Shaping a minibinder for an archaeal cofactor biosynthesis protein

The target is the dinitrogenase iron-molybdenum cofactor biosynthesis protein from Archaea.

Target sequence: MRIAASTTKGGLDDVVTDIFGRAPCFTIVDVKDGKVGSFEVVKNESAAASGGAGIAASQLMVDRDVDAVLTGKLGPNAYNVLNAAGIKVYMAAGIKVSEAVEKLLRGELEEITAPSGGKGGGMGRGMGRGMGRGMGRGRF

Starting minibinder sequence: SKELLRKLREALDKGDPDIYIYFIALRKPEKDDDSESFNRLYERVKARKTKSFTEEELEELKKFVDEELQ

Predicted starting complex, target first:
Amino acid sequence: MRIAASTTKGGLDDVVTDIFGRAPCFTIVDVKDGKVGSFEVVKNESAAASGGAGIAASQLMVDRDVDAVLTGKLGPNAYNVLNAAGIKVYMAAGIKVSEAVEKLLRGELEEITAPSGGKGGGMGRGMGRGMGRGMGRGRF
Amino acid sequence: SKELLRKLREALDKGDPDIYIYFIALRKPEKDDDSESFNRLYERVKARKTKSFTEEELEELKKFVDEELQ
């Protein structure tokens, strides 16, 4: 199982950031048989981009064969890519990476099933479809 | 997955801006069914860093999707 955490400096002792697309780096952790094996720190080349950072960060997760993302808030485009790719996303902002991984393995983190905040789109209010998540995305 | 391929097919038929979202989500091909032509297309589109396809690339993608669904 490969788990990516959005981080500032990287490493298991770093703290999960409250944003996904513009996080300075990602700490990617390999978990086997309930144990943390190895990790790598991957620089987010698109963190300073004028646009498309969320999609680029999500593409990085897909390219690195990530199964789960530990982060804070993310925009609709980032979520849509991750959801279409079958990558689950969990709220872990402010938690140390090592602790967040342990909480994930114990089922103690809340899954993010809809994009948060950001520019409008996902705010579809009482429209009956855009309410979040997998409306018209990957699985559905 | 077949669901993702169907979503991409529908987006291609409509000229939907979501084509790019579904395209990059497909990057994780089946390990024993890896298509070299799809991987070349993927890397070519990715290298441009734009969220666009040429007409020729759209035709290539449509052919790939149709073959995978049949």

Every structure here is a prediction, and every statement about binding is inferred from those predictions rather than measured.

What happens when Lys7Leu puts a hydrophobic side chain in the binder's first helix? The variant ranks far lower than its parent, the best design so far, which here is the starting sequence. Lys7 has no consistent contact with the target, yet with leucine the binder can no longer be placed reliably. The contacts do not explain this loss, and the change is dropped.

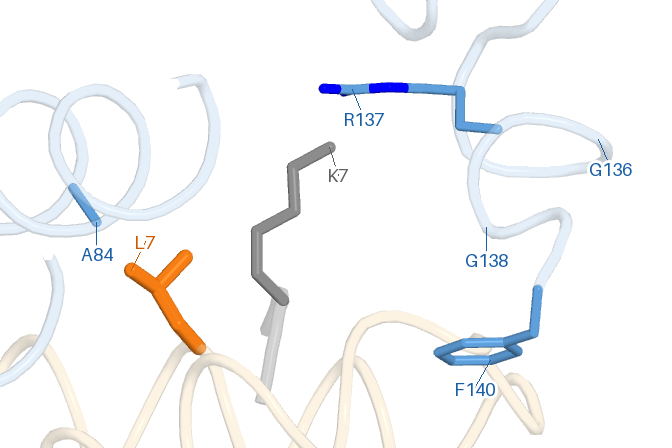
Lys7Leu, with the old side chain in gray, the new one in orange, and target residues including Ala84, Arg137 and Phe140 in blue. Here and below, any dashes link polar atoms that lie close in one sampled model; the description keeps to bonds found in a majority of the models.

Does Ile21Leu, an exchange of isomers in the binder's second helix, make a difference? Predicted affinity decreases, so the parent stays. Ile21 rests against Asn80 and Val81 on a target helix, while the leucine variant has no well-defined binding position. Leucine is the same size but branches one carbon farther from the backbone, which suggests that this spot is sensitive to shape.

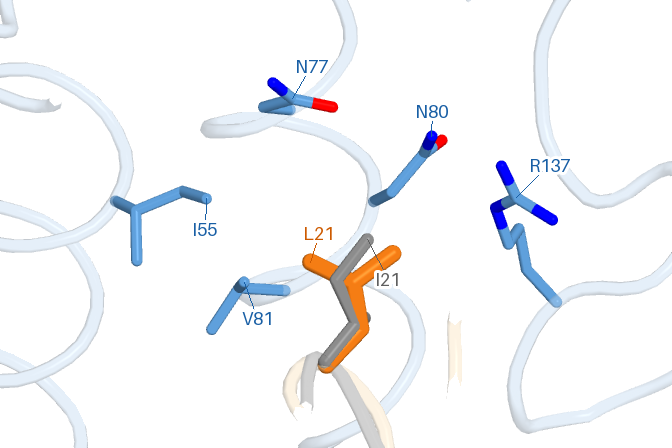
Ile21Leu overlaid on the parent's pose, near target residues including Ile55, Asn80 and Val81.

How does the binder fare with Lys7Thr in its first helix and Lys28Met in its second? The pair is predicted to bind much worse and is discarded. Neither lysine touches the target consistently in the parent, and the variant's placement is uncertain. Removing two positive charges could matter beside a target loop bearing Asp65 and Asp67, but this step cannot separate the two changes.

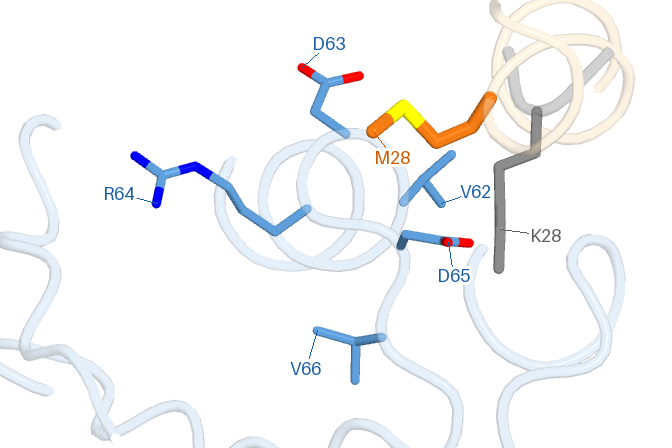
Lys28Met overlaid on the parent's pose, beside target residues Val62 through Val66.

What does Arg27Gly do by removing a side chain from the second helix? It is predicted to destabilize the complex, and arginine stays. Arg27 lies against target Val62, a contact suited to the hydrocarbon stretch of its side chain. With glycine, no dependable arrangement emerges, perhaps because that surface is gone and glycine also tends to loosen helices.

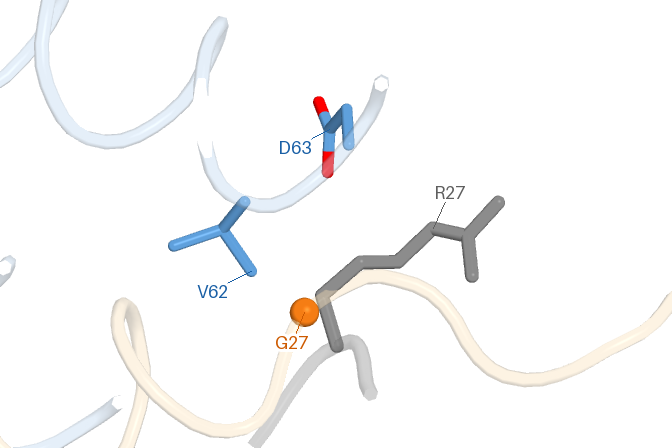
Arg27Gly with target Val62 and Asp63.

What if the same position takes Arg27Val, together with Asp18Ala near the start of that helix? This variant ranks far lower, and neither change is kept. Valine offers a shorter hydrophobic surface in place of the arginine that meets target Val62, but the complex is too uncertain to show whether it reaches. Binder Asp18 has no regular target partner, though an aspartate at the start of a helix can support the fold. Either change could be responsible.

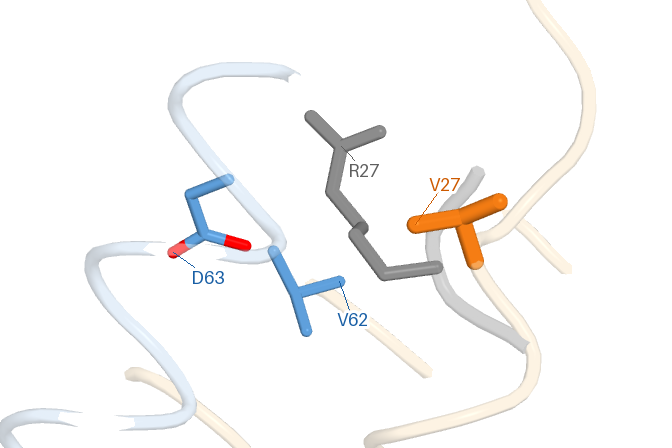
Arg27Val overlaid on the parent's pose, with target Val62 and Asp63.

And Arg27Lys, which keeps a long, positively charged side chain? It is predicted to bind worse, leaving the parent in place. Lysine could in principle lie against target Val62 as arginine does, but the variant finds no clear seat on the target. In this parent, preserving the charge is apparently not enough.

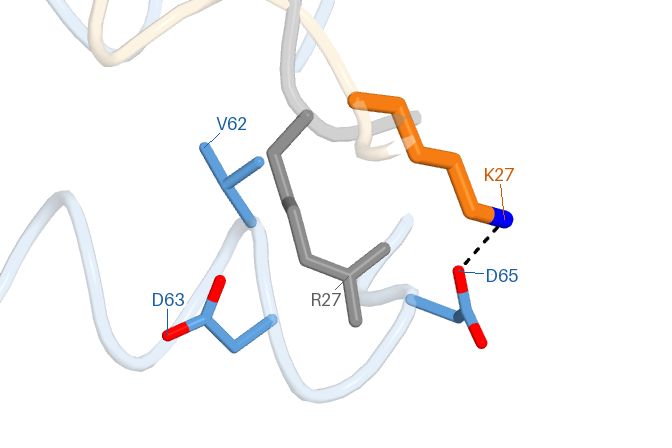
Arg27Lys with target Val62, Asp63 and Asp65.

How does the second helix respond to Ile21Ala? Predicted affinity decreases sharply, and isoleucine is retained. Alanine leaves only a methyl group where Ile21 meets target Asn80 and Val81, and the binder's position becomes unclear. The loss is larger than with leucine, suggesting that both hydrophobic bulk and its shape count here.

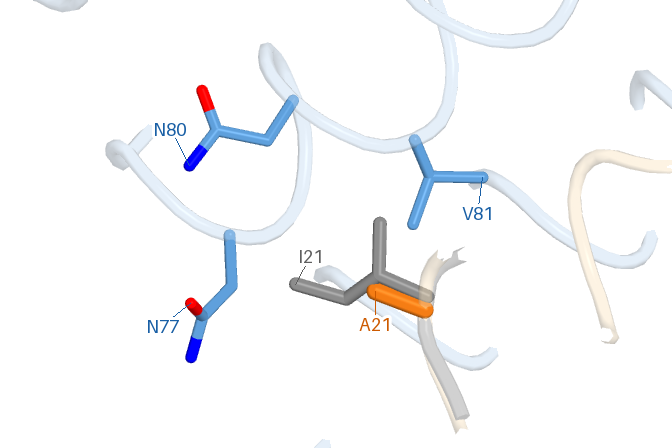
Ile21Ala overlaid on the parent's pose, with target Asn77, Asn80 and Val81.

What comes of adding two aromatic rings, Leu4Phe in the first helix and Lys28Phe in the second? Together they are predicted to destabilize the complex greatly, so both are dropped. In the parent, Leu4 only grazes target Ala84 and Lys28 has no lasting partner. The variant cannot be positioned with any certainty. A rigid ring may be hard to accommodate at either site, but the step does not tell us which.

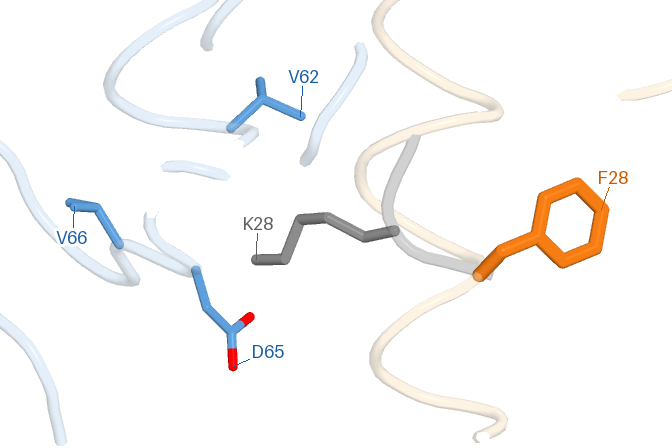
Lys28Phe overlaid on the parent's pose, with target Val62, Asp65 and Val66.

Where does Leu4Glu, combined with Tyr42His in the third helix, leave the design? It ranks lower than the parent, which stands. Binder Tyr42 hydrogen bonds to target Gln59 and Asp63, and histidine, although also able to form hydrogen bonds, may be too short to reach them. Glutamate meanwhile puts a charge where Leu4 brushes target Ala84. With no trustworthy arrangement for the variant, both explanations remain open.

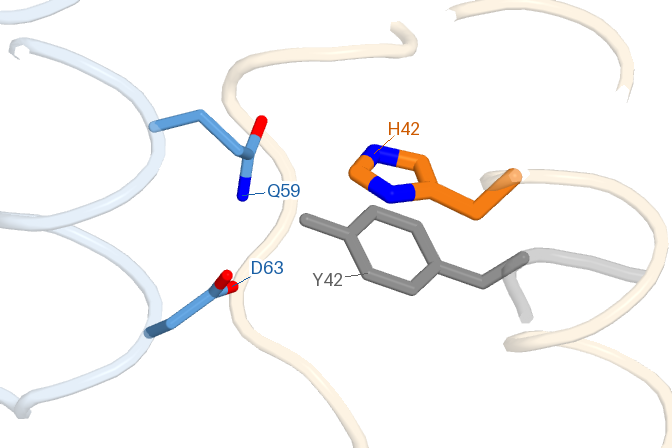
Tyr42His with target Gln59 and Asp63.

What is the effect of Thr50Asp, in the loop after the binder's third helix? Predicted affinity increases, and this variant becomes the parent. Neither threonine nor aspartate holds a contact with the target, but the binder shifts its position. Aspartate may influence the shape of the loop, where neighbouring Lys51 meets target Ile55, although no direct contact accounts for the gain.

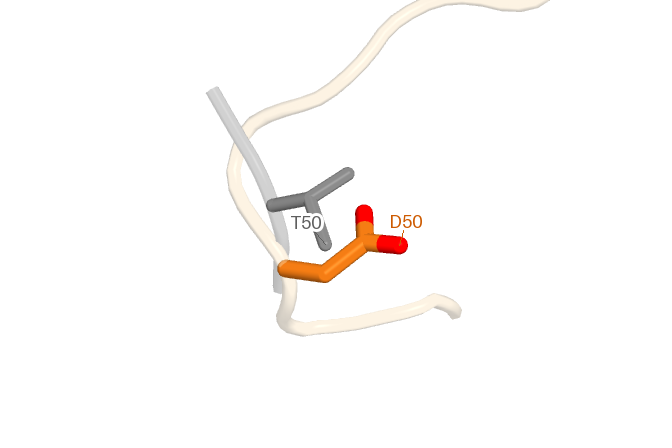
Thr50Asp, with no target residue near enough to be drawn.

With Asp50 in place, what follows from Arg27Lys in the second helix plus Lys51His in the loop? The combination is predicted to bind better, and both changes pass into the new parent. The binder moves again, and Lys27 keeps the contact with target Val62. Where Lys51 meets target Ile55, His51 meets both Ile55 and Gly52, plausibly because a flat ring can lie close to a residue with no side chain. Arg27Lys alone ranks lower in the starting design, so it is tempting to credit histidine, but the parent differs now and neither change is isolated in it.

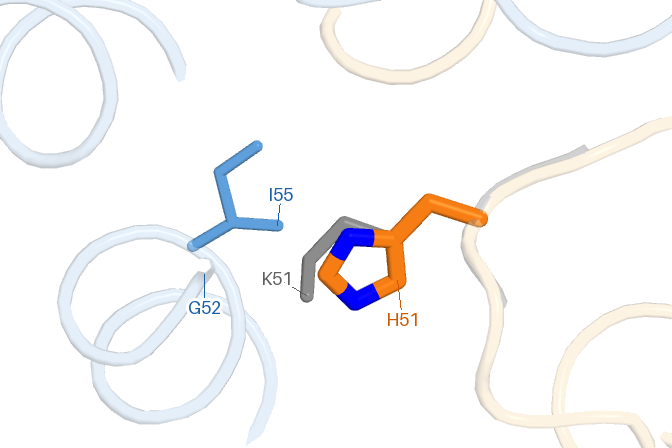
Lys51His with target Gly52 and Ile55, the old binder overlaid on the new pose.

How about Gly15Glu, in the loop between the binder's first two helices? The result ranks far lower and is set aside. Gly15 has no persistent target contact, and with glutamate the binding arrangement is unresolved. Glycine can adopt backbone angles that strain other residues, so one possible cause is a distorted turn leading into the second helix.

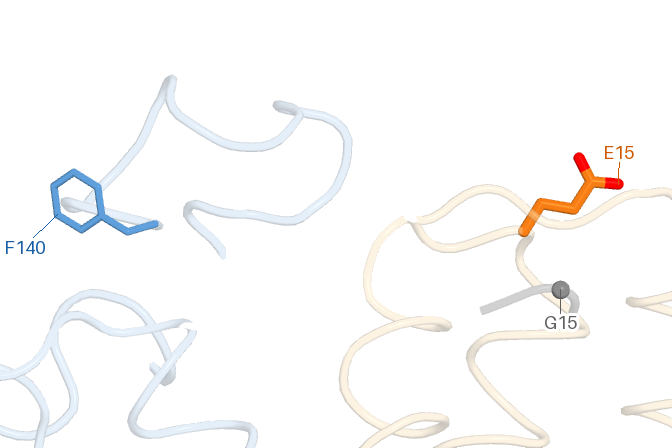
Gly15Glu with target Phe140.

Does Thr54Glu, just before the binder's fourth helix, alter the prediction? It is predicted to destabilize the complex severely, so threonine stays. Neither residue engages the target, but packing is lost elsewhere, between binder Ile24 and target Val62 and between binder Tyr42 and target Gln59. Threonine often caps the start of a helix, and losing such a cap might disturb how the binder presents these distant side chains.

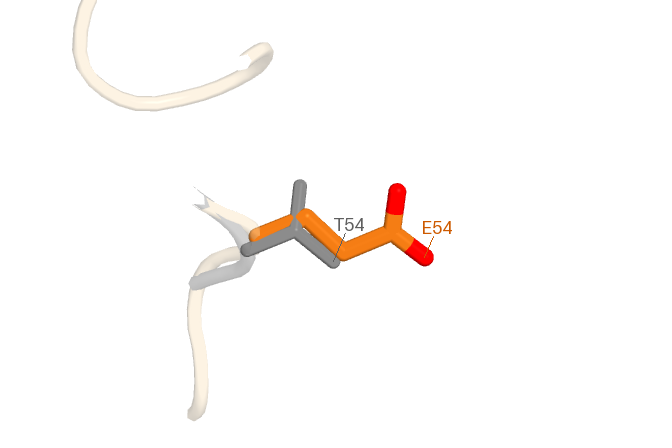
Thr54Glu, the old binder overlaid on the new pose, with no target residue close enough to show.

What does Lys28Phe do on its own in the current parent? Predicted affinity decreases steeply, and the change is rejected. Unlike in the starting design, this second-helix lysine now forms a salt bridge with target Asp67, hydrogen bonds to the backbone of target Val66 and leans on target Ile87. Phenylalanine can supply neither polar interaction, a likely reason why the variant has no convincing placement. A residue's role can evidently change as the binder shifts.

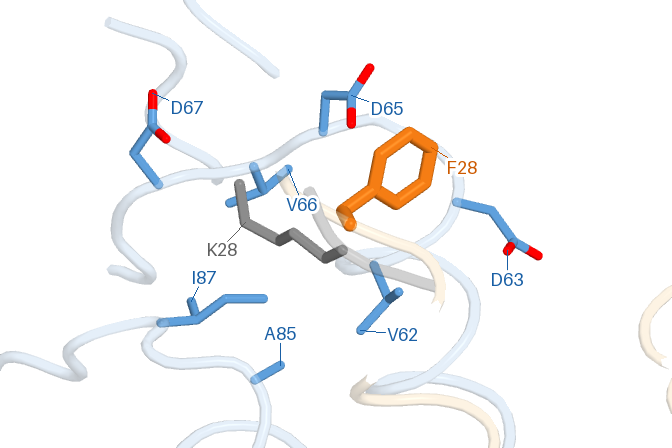
Lys28Phe overlaid on the parent's pose, with target residues including Val66, Asp67 and Ile87.

How do Tyr42Leu in the third helix and Leu58Pro in the fourth perform together? They are predicted to bind far worse, and the parent is unchanged. Tyr42 both nestles against and hydrogen bonds to target Gln59 and Asp63, and leucine lacks the hydroxyl for those bonds. Leu58 has no regular target contact, but proline tends to break a helix. Either change could explain why the complex becomes poorly defined.

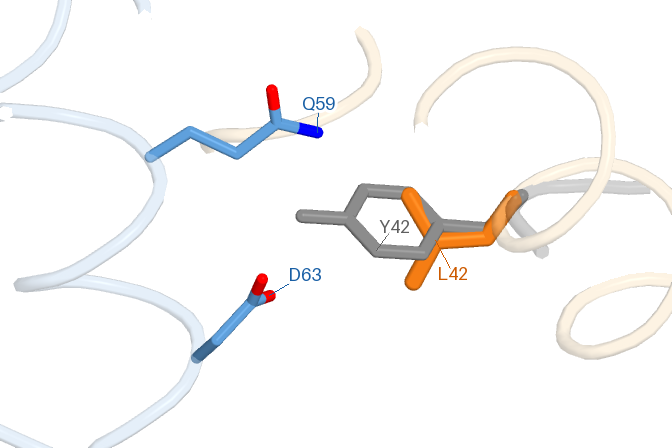
Tyr42Leu overlaid on the parent's pose, with target Gln59 and Asp63.

What happens when Phe53His places a smaller, more polar ring in the loop before the fourth helix? The design ranks much lower, so phenylalanine remains. Phe53 makes no sustained contact with the target, yet the histidine variant cannot be placed reliably. The contacts offer no explanation, though phenylalanine might anchor the loop carrying His51 to the binder's own core.

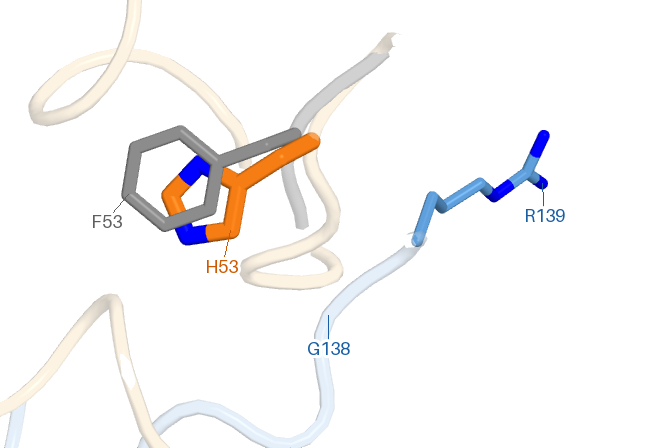
Phe53His overlaid on the parent's pose, with target Gly138 and Arg139.

What about Pro29Leu and Glu30Leu, where the second helix gives way to a loop? The pair is predicted to stabilize the complex and is carried forward. Neither original residue has a regular target partner. Afterwards Leu29 lightly brushes target Ala84 and Ala85, while Leu30 still has none. The binder resettles, and its Lys28 gains packing against target Val62 and a salt bridge with target Asp65. The benefit may therefore be largely indirect, perhaps from replacing a proline at the helix end or removing a negative charge, and cannot be assigned to one change.

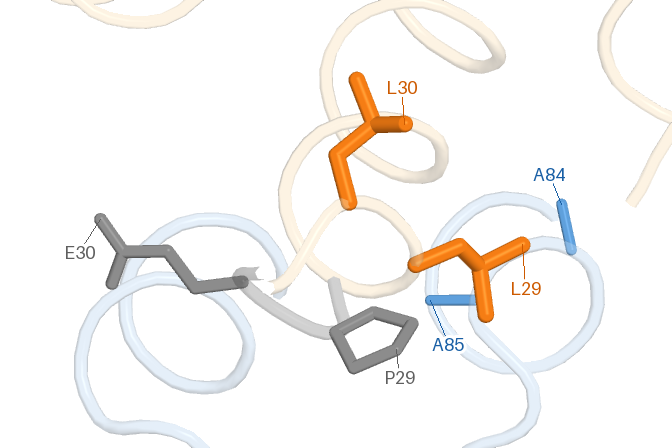
Pro29Leu and Glu30Leu with target Ala84 and Ala85.

How does this new parent respond to Lys27Val in the second helix? Predicted affinity decreases, and lysine is kept. Valine still touches target Val62, but binder Lys28 loses its packing against that residue, and binder Lys46 loses its packing against target Gln59. A short, branched side chain that is less comfortable in a helix may preserve its own contact while unsettling the fit around it.

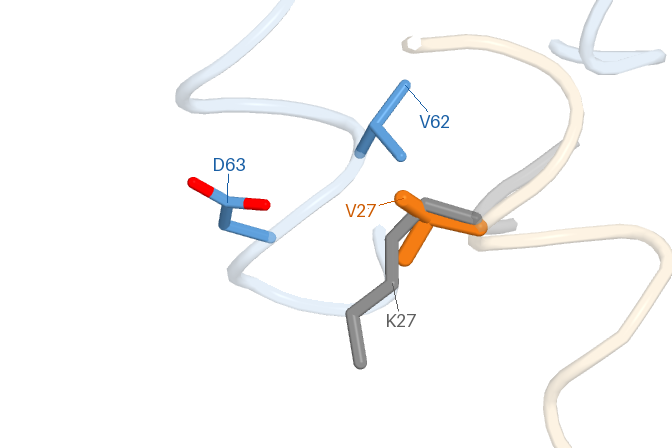
Lys27Val with target Val62 and Asp63.

What results from Tyr20Ile, which trades an aromatic side chain in the second helix for an aliphatic one? The variant ranks higher and replaces the parent. Tyr20 lies against target Ile55 and Gln59 and hydrogen bonds to the latter. Ile20 keeps only the Ile55 contact, and the binder adjusts its position. A compact hydrophobic group may suit Ile55 better and let the helix settle, while binder Tyr42 still supplies a hydrogen bond to Gln59. Giving up a hydrogen bond need not cost predicted affinity.

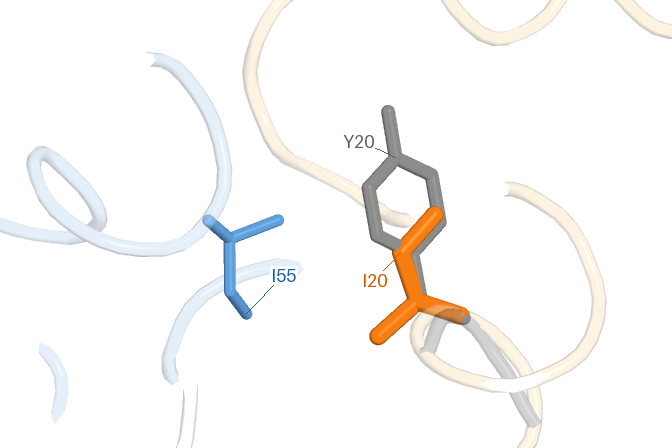
Tyr20Ile with target Ile55, the old binder overlaid on the new pose.

The best design overall carries Tyr20Ile, Arg27Lys, Pro29Leu, Glu30Leu, Thr50Asp and Lys51His. It ranks far higher than the starting design, and its interface is predicted with confidence.

Final sequence: SKELLRKLREALDKGDPDIIIYFIALKKLLKDDDSESFNRLYERVKARKDHSFTEEELEELKKFVDEELQ

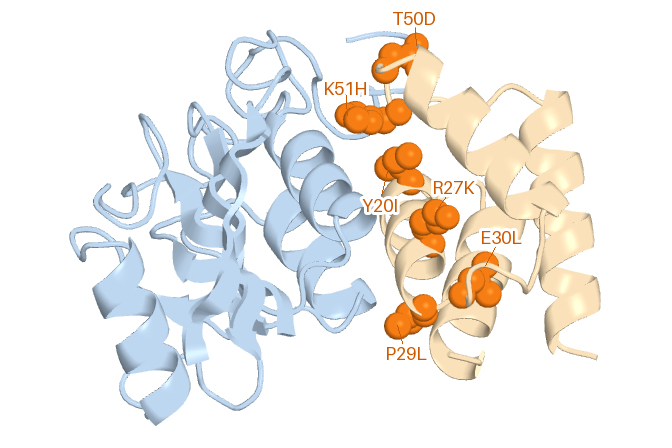
The whole final complex, with the target in pale blue, the binder in pale orange and side chains that differ from the start as orange spheres.

Against this target, the predictions favor a binder whose second helix presents a compact hydrophobic face. Binder Ile20 meets target Ile55, Ile21 meets Asn80 and Val81, Ile24 meets Gln59, Val62 and Val81, and the small Ala25 sits against Ala84 and Ala85. Isoleucine is preferred to tyrosine at position 20, and to leucine or alanine at 21. Just ahead of this helix, binder Pro17 touches target Arg133.

Around that face, the predictions favor side chains that combine packing with polar chemistry. Binder Lys28 lies along target Val62, Ala85 and Ile87 while bonding to the Val66 backbone and pairing with Asp67. Binder Tyr42 hydrogen bonds to target Gln59 and Asp63, and binder Lys46 forms a salt bridge with Asp63. A long side chain at binder position 27, finally lysine, covers target Val62, and binder His51 lies against target Gly52, Ile55 and Ala56. Binder Asp50 and the Leu29 and Leu30 pair are favored despite little or no direct contact.

The predictions argue against glycine or valine at binder position 27 and phenylalanine at 28. Replacing Tyr42 also looks risky, although it is tested only alongside other changes. They further favor keeping binder Lys7, Gly15, Phe53 and Thr54, which hold no consistent target contact, yet where each single change tried brings a large drop in predicted affinity.